The site on this Pseudomonas transcriptional regulator posed a mixed chemical problem. Positively charged arginines projected from its helices, a glycine-rich loop offered little but backbone, and leucine, proline and phenylalanine side chains formed a nonpolar patch. The binder, an antibody Fv, had to accommodate all three kinds of surface at once.

Target sequence: MNRALQVCGNNQSELARRCGVKQPHVWKWLKAGRVPTERVLAVSRASGGTVLPHELRPDLSDIFPAPLVGIASAA

Starting design: VH: EVKLVESGEGLVKPGGSLKLSCAASGFTIGDYHMSWVRQTPEKRLDWVAYIASKTDTEYYADTVKGRFTISRDNARNTLYLQMSSLKSEDTAMYYCTRIDLGPYYFAMDVWGTGTTVTVSS VL: DIVMTQSQKFMSTSVGDRVSVTCKASQNIYDFLAWYQQKSGQSPKVVIYSASYRYSGVPDRFTGSGSGTDFTLTISNVQSEDLAEYFCHQLLGRSWTFGGGTKLEIK

Predicted starting complex, target first:
Amino acid sequence: MNRALQVCGNNQSELARRCGVKQPHVWKWLKAGRVPTERVLAVSRASGGTVLPHELRPDLSDIFPAPLVGIASAA
Amino acid sequence: EVKLVESGEGLVKPGGSLKLSCAASGFTIGDYHMSWVRQTPEKRLDWVAYIASKTDTEYYADTVKGRFTISRDNARNTLYLQMSSLKSEDTAMYYCTRIDLGPYYFAMDVWGTGTTVTVSS
Amino acid sequence: DIVMTQSQKFMSTSVGDRVSVTCKASQNIYDFLAWYQQKSGQSPKVVIYSASYRYSGVPDRFTGSGSGTDFTLTISNVQSEDLAEYFCHQLLGRSWTFGGGTKLEIK
Repeated sequence: MNRALQVCGNNQSELARRCGVKQPHVWKWLKAGRVPTERVLAVSRASGGTVLPHELRPDLSDIFPAPLVGIASAA
Repeated sequence: EVKLVESGEGLVKPGGSLKLSCAASGFTIGDYHMSWVRQTPEKRLDWVAYIASKTDTEYYADTVKGRFTISRDNARNTLYLQMSSLKSEDTAMYYCTRIDLGPYYFAMDVWGTGTTVTVSS
Repeated sequence: DIVMTQSQKFMSTSVGDRVSVTCKASQNIYDFLAWYQQKSGQSPKVVIYSASYRYSGVPDRFTGSGSGTDFTLTISNVQSEDLAEYFCHQLLGRSWTFGGGTKLEIK
């Protein structure tokens, strides 16, 4: 969550605009320490994909599994 | 009118250097993620580099890491790509792109006209 | 890297037909996929973003569908101006990749 805000210049109103919500929604997410399930992809998009969906909600790994990394790579 | 125009085309020998410019108008480049994408003679599109809005964090494709540097000058509203140690596989049409980060918008919504880089012995 | 595969390099169709261009991701990319149209001699233009949303000004006959790994761009009632190459593009993570392209020819 904090990294997504950082990409927006630490501006909650800008993150809200990118997610299609109002700034009080973003403040609520920050206060709760988590993003609602239905907003996870929007927050990830707002970060330009630099914060992945599974990083926002690691507790929901069935819905947002971590990417398969290094399957073919040894180097 | 939102517009991106690349310049700096050139024919360069392997190992050479070239700097590309992308002039933006109709929007402020500091507010958007900006990137470079190239199209090879075989018409394949390869993402090259991107610079994040606000933070100016830089990301590079593995094939260009350590050789290319993306940067922007907010005062001139201009994006740059400094290329060095050029190889024949860097031969392509280079496009400057804007990444839209609005609600539901996550794509390269503006592309420049392209500028040609040819690396040939 | 996430590999994007467009298995059909060329497709031929007629005006008024329906055609589907497919794109497969090597791993789950959710809906972080865009489709671009490139006409000969022009820069690519975005058609679909977030897998299924039409970009402003794109005709209703263009429809994006799919999520996860399997994605489709469908063009209904194909028009002569739809002659172009179509690329899918994944935007998940920090290393973005394009499909190899599908060239649509109109008979």

Every structure and outcome described here came from computational prediction rather than measurement. Residues are numbered sequentially along each chain, not by an antibody scheme.

In the starting model, light-chain Tyr30 lay against target Leu41, Pro53 and Phe64, and light-chain Asp31 formed a salt bridge with target Arg45. Heavy-chain Phe106 covered target Arg45, Gly48 and Gly49, while other heavy-chain residues met the target around Cys8 and Arg18. A script chose the substitutions and applied each step to the current lead, the best design up to that point.

## Step 1: heavy-chain A52N

The CDR-H2 substitution A52N ranked worse than the starting design and was dropped. Heavy-chain Ala52 had made no steady contact with the target, and the variant could not be placed with confidence, so the contacts offered no explanation.

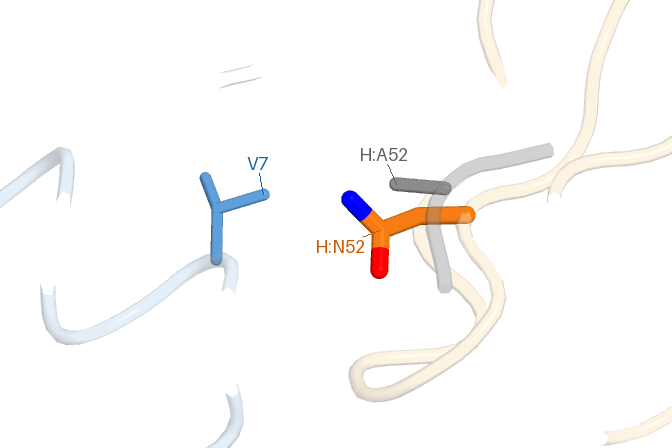
Heavy-chain A52N near target Val7, with the old side chain in gray, the new one in orange and the target in blue. Each close-up shows one of several predicted models, with close polar atoms joined by dashes; the text follows the consensus of the predictions, so the two can differ.

## Step 2: heavy-chain L101G, light-chain G93D

With heavy-chain L101G in CDR-H3 and light-chain G93D in CDR-L3, the modelled interaction got weaker, and neither was kept. Heavy-chain Leu101 had rested against target Arg18, while light-chain Gly93 had grazed target Gly48, Gly49 and Leu52. No reliable pose emerged. Removing the leucine side chain may have cost packing, or aspartate may have crowded the target loop, but the two effects could not be separated.

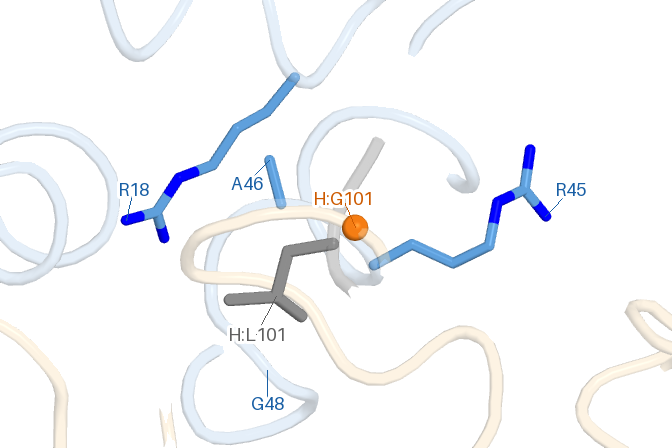
Heavy-chain L101G laid onto the earlier design's pose, with target Arg18, Arg45, Ala46 and Gly48.

## Step 3: heavy-chain S53N and F106W, light-chain W96F

Heavy-chain S53N (CDR-H2) and F106W (CDR-H3), together with light-chain W96F (CDR-L3), were inferior by the score and were discarded. Heavy-chain Ser53 had hydrogen-bonded to target Arg18, heavy-chain Phe106 had lain over target Arg45 and the glycine loop, and light-chain Trp96 had only brushed target Gly48. Each substitution kept its chemical class but changed size, which may have disturbed the fit. The variant's placement was too uncertain to confirm this.

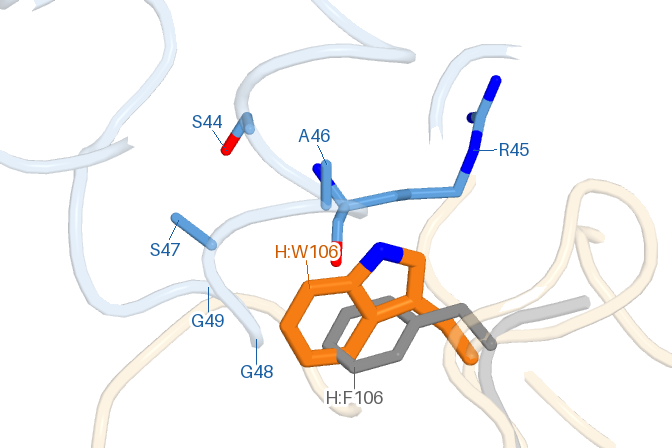
Heavy-chain F106W superimposed on the earlier pose, beside target Ser44 through Gly49.

## Step 4: heavy-chain Y59F, light-chain S50K and R94Y

Combining heavy-chain Y59F (CDR-H2) with light-chain S50K (CDR-L2) and R94Y (CDR-L3) gave a design that ranked worse, so the current lead stood. Heavy-chain Tyr59 and light-chain Arg94 had both leaned on target Thr50, the arginine also bonding to its backbone despite sitting near the like charge of target Arg3. Light-chain Ser50 had lightly touched target Arg45. Losing the backbone bond or bringing lysine near that arginine could have hurt, though there was no dependable pose to check.

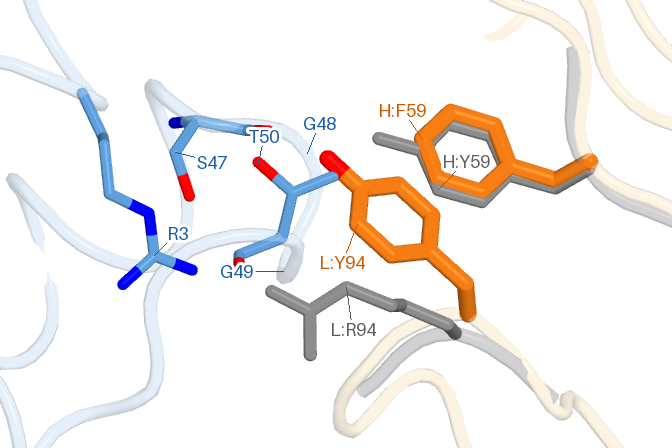
Light-chain R94Y and heavy-chain Y59F overlaid on the earlier pose, with target Arg3 and Ser47 through Thr50.

## Step 5: light-chain D31E

D31E in CDR-L1 weakened the modelled interaction, and the starting design remained the current lead. Light-chain Asp31 had been salt-bridged to target Arg45, whereas the glutamate variant had no well-defined pose. Glutamate keeps the charge and adds a methylene group, so the result suggested that the position of the carboxylate mattered.

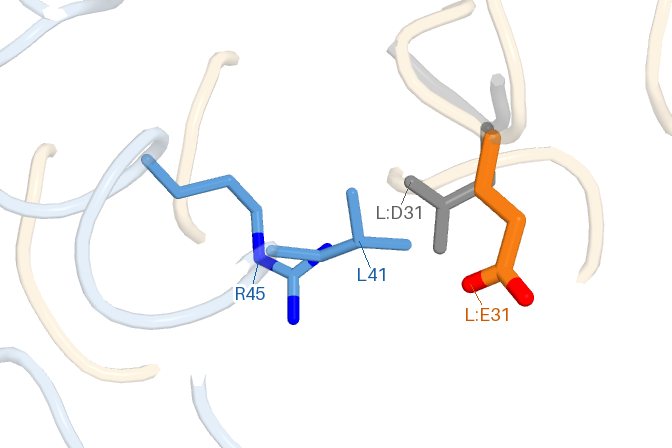
Light-chain D31E placed on the earlier pose, next to target Leu41 and Arg45.

## Step 6: heavy-chain H33D, K54F and L101I

H33D (CDR-H1), K54F (CDR-H2) and L101I (CDR-H3) together ranked better and gave a new lead. Heavy-chain His33 had skimmed target Val7, Ser47 and Gly48; the aspartate instead lightly touched target Arg18, with complementary charge but no salt bridge. Heavy-chain Phe54 kept the lysine's contacts with target Cys8 and Gly9 and added Glu14. Heavy-chain Ile101 still lay against target Arg18, but also reached Ala46 and hydrogen-bonded through its backbone to target Arg17. Broader packing plausibly helped, although no single substitution could be credited.

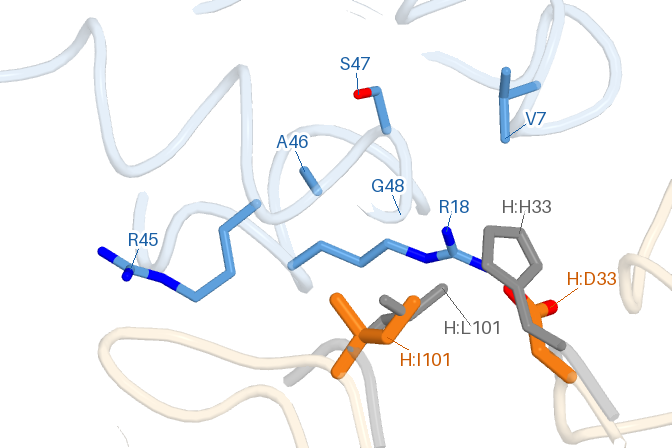
Heavy-chain L101I and H33D among target Val7, Arg18 and Arg45 through Gly48.

## Step 7: heavy-chain Y50Q

Y50Q in CDR-H2 left the ranking about the same and was not adopted. Heavy-chain Tyr50 had made only glancing contact with target Gly48, and glutamine made no steady contact. Elsewhere, heavy-chain Pro103 settled against target Arg18. The tyrosine ring apparently contributed little.

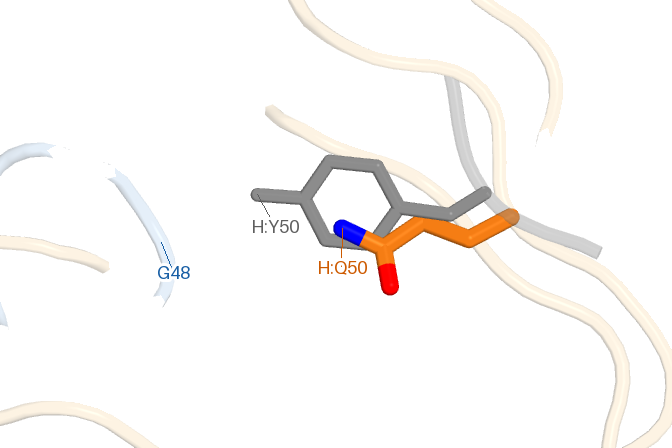
Heavy-chain Y50Q beside target Gly48.

## Step 8: heavy-chain G102L, light-chain S50M

The modelled interaction got far weaker with heavy-chain G102L (CDR-H3) and light-chain S50M (CDR-L2), and both were rejected. Heavy-chain Gly102 had grazed target Arg18 and Arg45, and light-chain Ser50 had grazed the latter too. The variant could not be positioned reliably. Bulkier side chains may have lacked room beside these arginines, or CDR-H3 may have needed the backbone freedom of glycine.

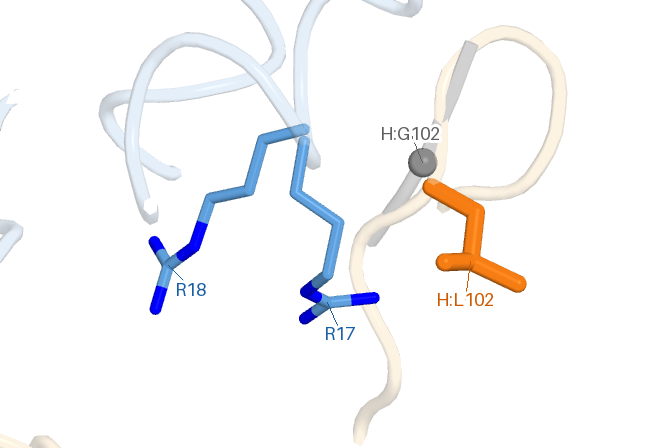
Heavy-chain G102L with target Arg17 and Arg18.

## Step 9: heavy-chain D33W, T57P and I101F

A variant carrying D33W (CDR-H1), T57P (CDR-H2) and I101F (CDR-H3) was far inferior by the score, leaving the current lead in place. Heavy-chain Asp33 and Ile101 had both bordered target Arg18, while heavy-chain Thr57 had no steady partner. With no trustworthy pose, the cause stayed open: two aromatic rings might have crowded that arginine, or proline might have distorted CDR-H2.

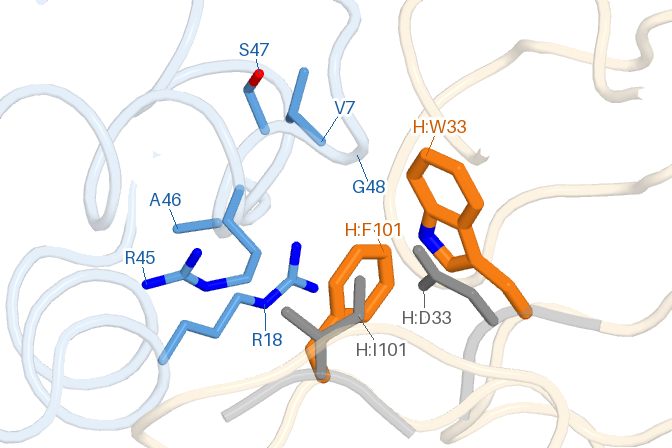
Heavy-chain I101F and D33W with target Val7, Arg18 and Arg45 through Gly48.

## Step 10: heavy-chain A52N

Tried again, now on the lead from step 6, A52N ranked about level and was not retained. Where alanine had no steady contact, heavy-chain Asn52 hydrogen-bonded to the backbone of target Val7. Light-chain Phe32 and Arg94 also gained packing against target Gly49 and Ala72, respectively. The new bond may only have repaid the cost of removing water from the amide. The contrast with step 1 suggested that the surrounding sequence mattered.

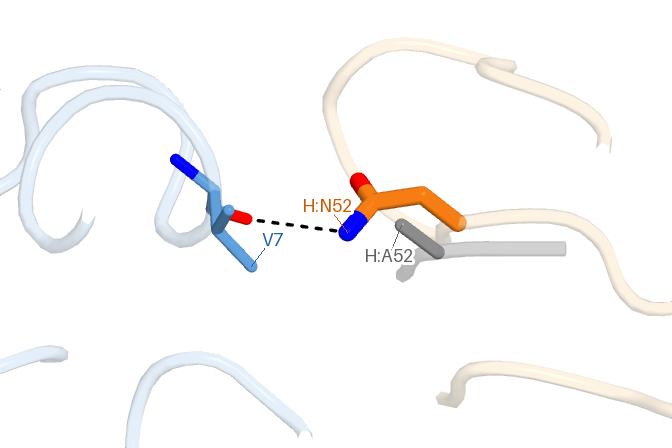
Heavy-chain A52N beside target Val7.

## Step 11: heavy-chain T55V, light-chain S50P

Heavy-chain T55V (CDR-H2) paired with light-chain S50P (CDR-L2) ranked worse and was set aside. Heavy-chain Thr55 had packed against target Val7, whereas valine merely brushed target Gln6, Val7 and Gly9. Light-chain Pro50 lost the serine's slight contact with target Arg45. That arginine gained a hydrogen bond to the backbone of heavy-chain Pro103 but lost its salt bridge with light-chain Asp31. The broken bridge and the looser packing were both plausible causes.

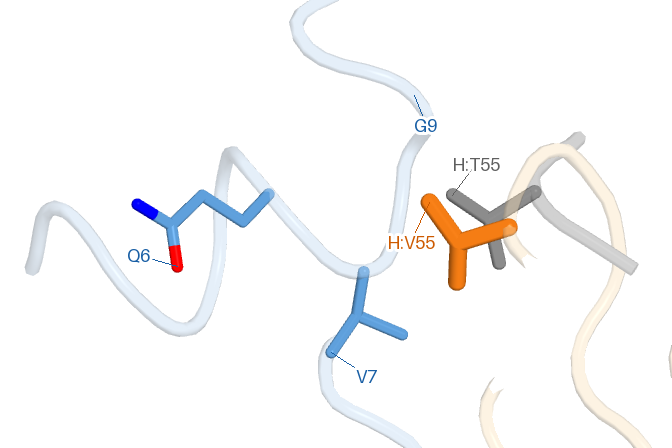
Heavy-chain T55V near target Gln6, Val7 and Gly9.

## Step 12: heavy-chain Y50R

With Y50R in CDR-H2, the modelled interaction got stronger, and this variant became the current lead. Heavy-chain Arg50 hydrogen-bonded to the backbone of target Gly48, a residue that tyrosine had scarcely reached. Heavy-chain Phe106 and light-chain Phe32 both gained packing against target Gly49. Glycine leaves its backbone accessible, and the long arginine side chain probably delivered a donor where neither the rigid tyrosine nor the shorter glutamine could.

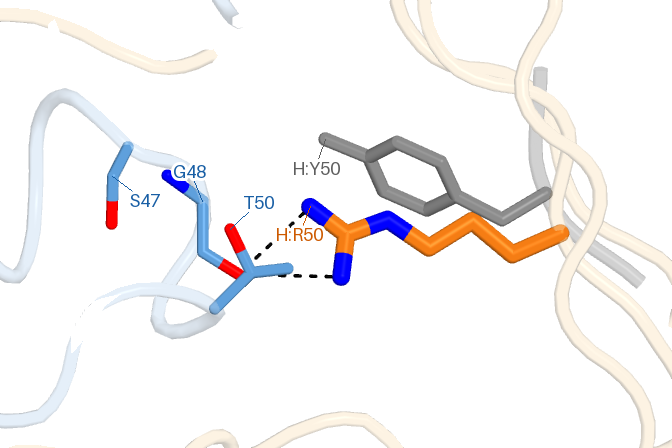
Heavy-chain Y50R with target Ser47, Gly48 and Thr50.

## Step 13: heavy-chain D56N and T57V

The CDR-H2 pair D56N and T57V was roughly equivalent by the score, so the current lead was kept. Neither position steadily contacted the target before or after, which fitted the lack of effect. Light-chain Gln27 lost its hydrogen bond to the backbone of target Leu68 at no evident cost.

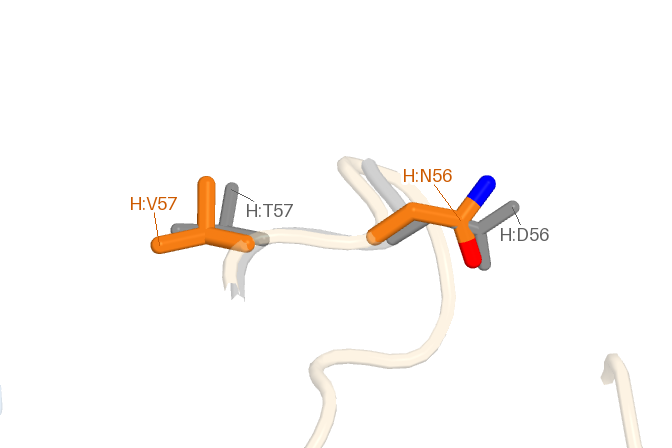
Heavy-chain D56N and T57V, with no target residue close enough to be drawn.

## Step 14: heavy-chain D100E

D100E in CDR-H3 left the modelled interaction essentially unchanged and was not carried forward. Neither acid had a steady target partner, although light-chain Asp1 gained a backbone-to-backbone hydrogen bond with target Gly70. The same exchange had been costly in step 5, probably because that aspartate was part of a salt bridge.

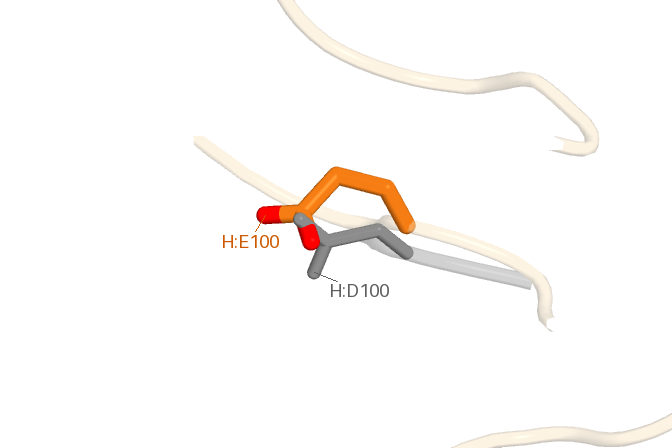
Heavy-chain D100E, with no target residue near enough to show.

## Step 15: light-chain Y30F

Y30F in CDR-L1 ranked on a par with the current lead, which kept its tyrosine. Light-chain Phe30 preserved the packing against target Leu41, Pro53 and Phe64 and added Pro65, while light-chain Phe32 lost its packing against target Leu41. This nonpolar patch seemed to be served by the ring, with little need for the hydroxyl.

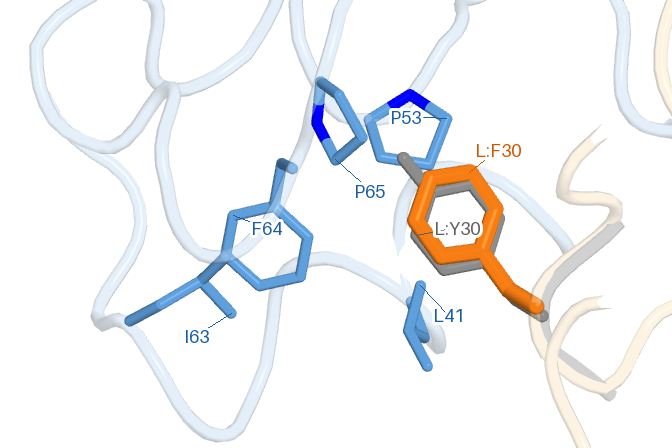
Light-chain Y30F among target Leu41, Pro53, Ile63, Phe64 and Pro65.

## Step 16: heavy-chain A52N and Y105R

A52N (CDR-H2) combined with Y105R (CDR-H3) was superior by the score, and both were kept. Heavy-chain Asn52 again bonded to the backbone of target Val7, which alanine had not done. Heavy-chain Tyr105 had brushed target Arg17 and Arg45, and its replacement put a like charge near Arg17. Heavy-chain Ser53 lost its bond to target Arg18, and heavy-chain Thr55 and light-chain Phe32 lost packing against target Val7 and Gly49, respectively. These contacts did not readily explain the gain, and neither substitution was tested alone on this lead.

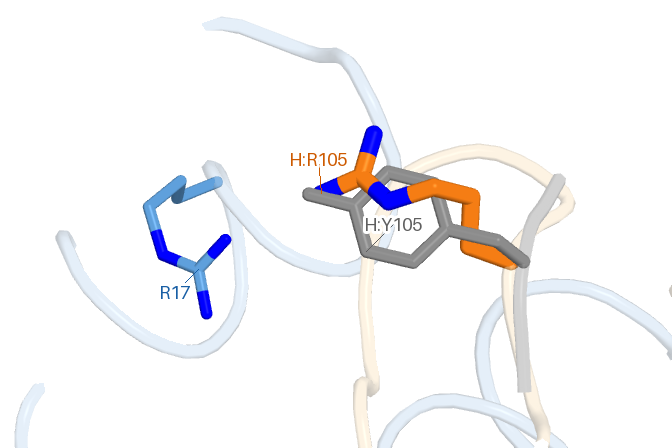
Heavy-chain Y105R beside target Arg17.

## The resulting design

The design from step 16 was the best overall and ranked far better than the start, with a moderately confident predicted interface. It carried heavy-chain H33D, Y50R, A52N, K54F, L101I and Y105R, and its light chain was unchanged.

Final design: VH: EVKLVESGEGLVKPGGSLKLSCAASGFTIGDYDMSWVRQTPEKRLDWVARINSFTDTEYYADTVKGRFTISRDNARNTLYLQMSSLKSEDTAMYYCTRIDIGPYRFAMDVWGTGTTVTVSS VL: DIVMTQSQKFMSTSVGDRVSVTCKASQNIYDFLAWYQQKSGQSPKVVIYSASYRYSGVPDRFTGSGSGTDFTLTISNVQSEDLAEYFCHQLLGRSWTFGGGTKLEIK

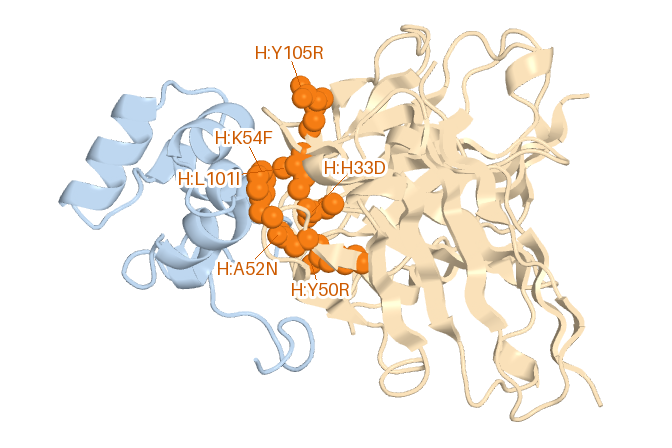
The whole final complex, with the target in pale blue, the binder in pale orange and the side chains that differ from the start as orange spheres.

## What the predictions favored

At the target's glycine loop, the predictions favored a long hydrogen-bond donor at heavy-chain position 50, where arginine gave the only gain traced to a single substitution. Heavy-chain Phe106 and Tyr59 supplied aromatic packing along the same loop. Target Arg45 was best matched by the short acid of light-chain Asp31, accompanied by light-chain Phe32 and the small, polar Ser50, which hydrogen-bonded to it in the final model. The nonpolar patch accepted either tyrosine or phenylalanine at light-chain position 30.

Around target Cys8 and Arg18, the favored heavy-chain set was an acid at 33, an aromatic ring at 54 and a branched aliphatic side chain at 101. These were supported only as a group, as were heavy-chain Asn52 and Arg105.

The predictions argued against lengthening light-chain Asp31. With less certainty, because the substitutions came in combinations, they also disfavored glycine or phenylalanine at heavy-chain 101, extra bulk at heavy-chain 102 or 106, and replacing light-chain Ser50. Across the site, a side chain's size and reach appeared to matter at least as much as its charge.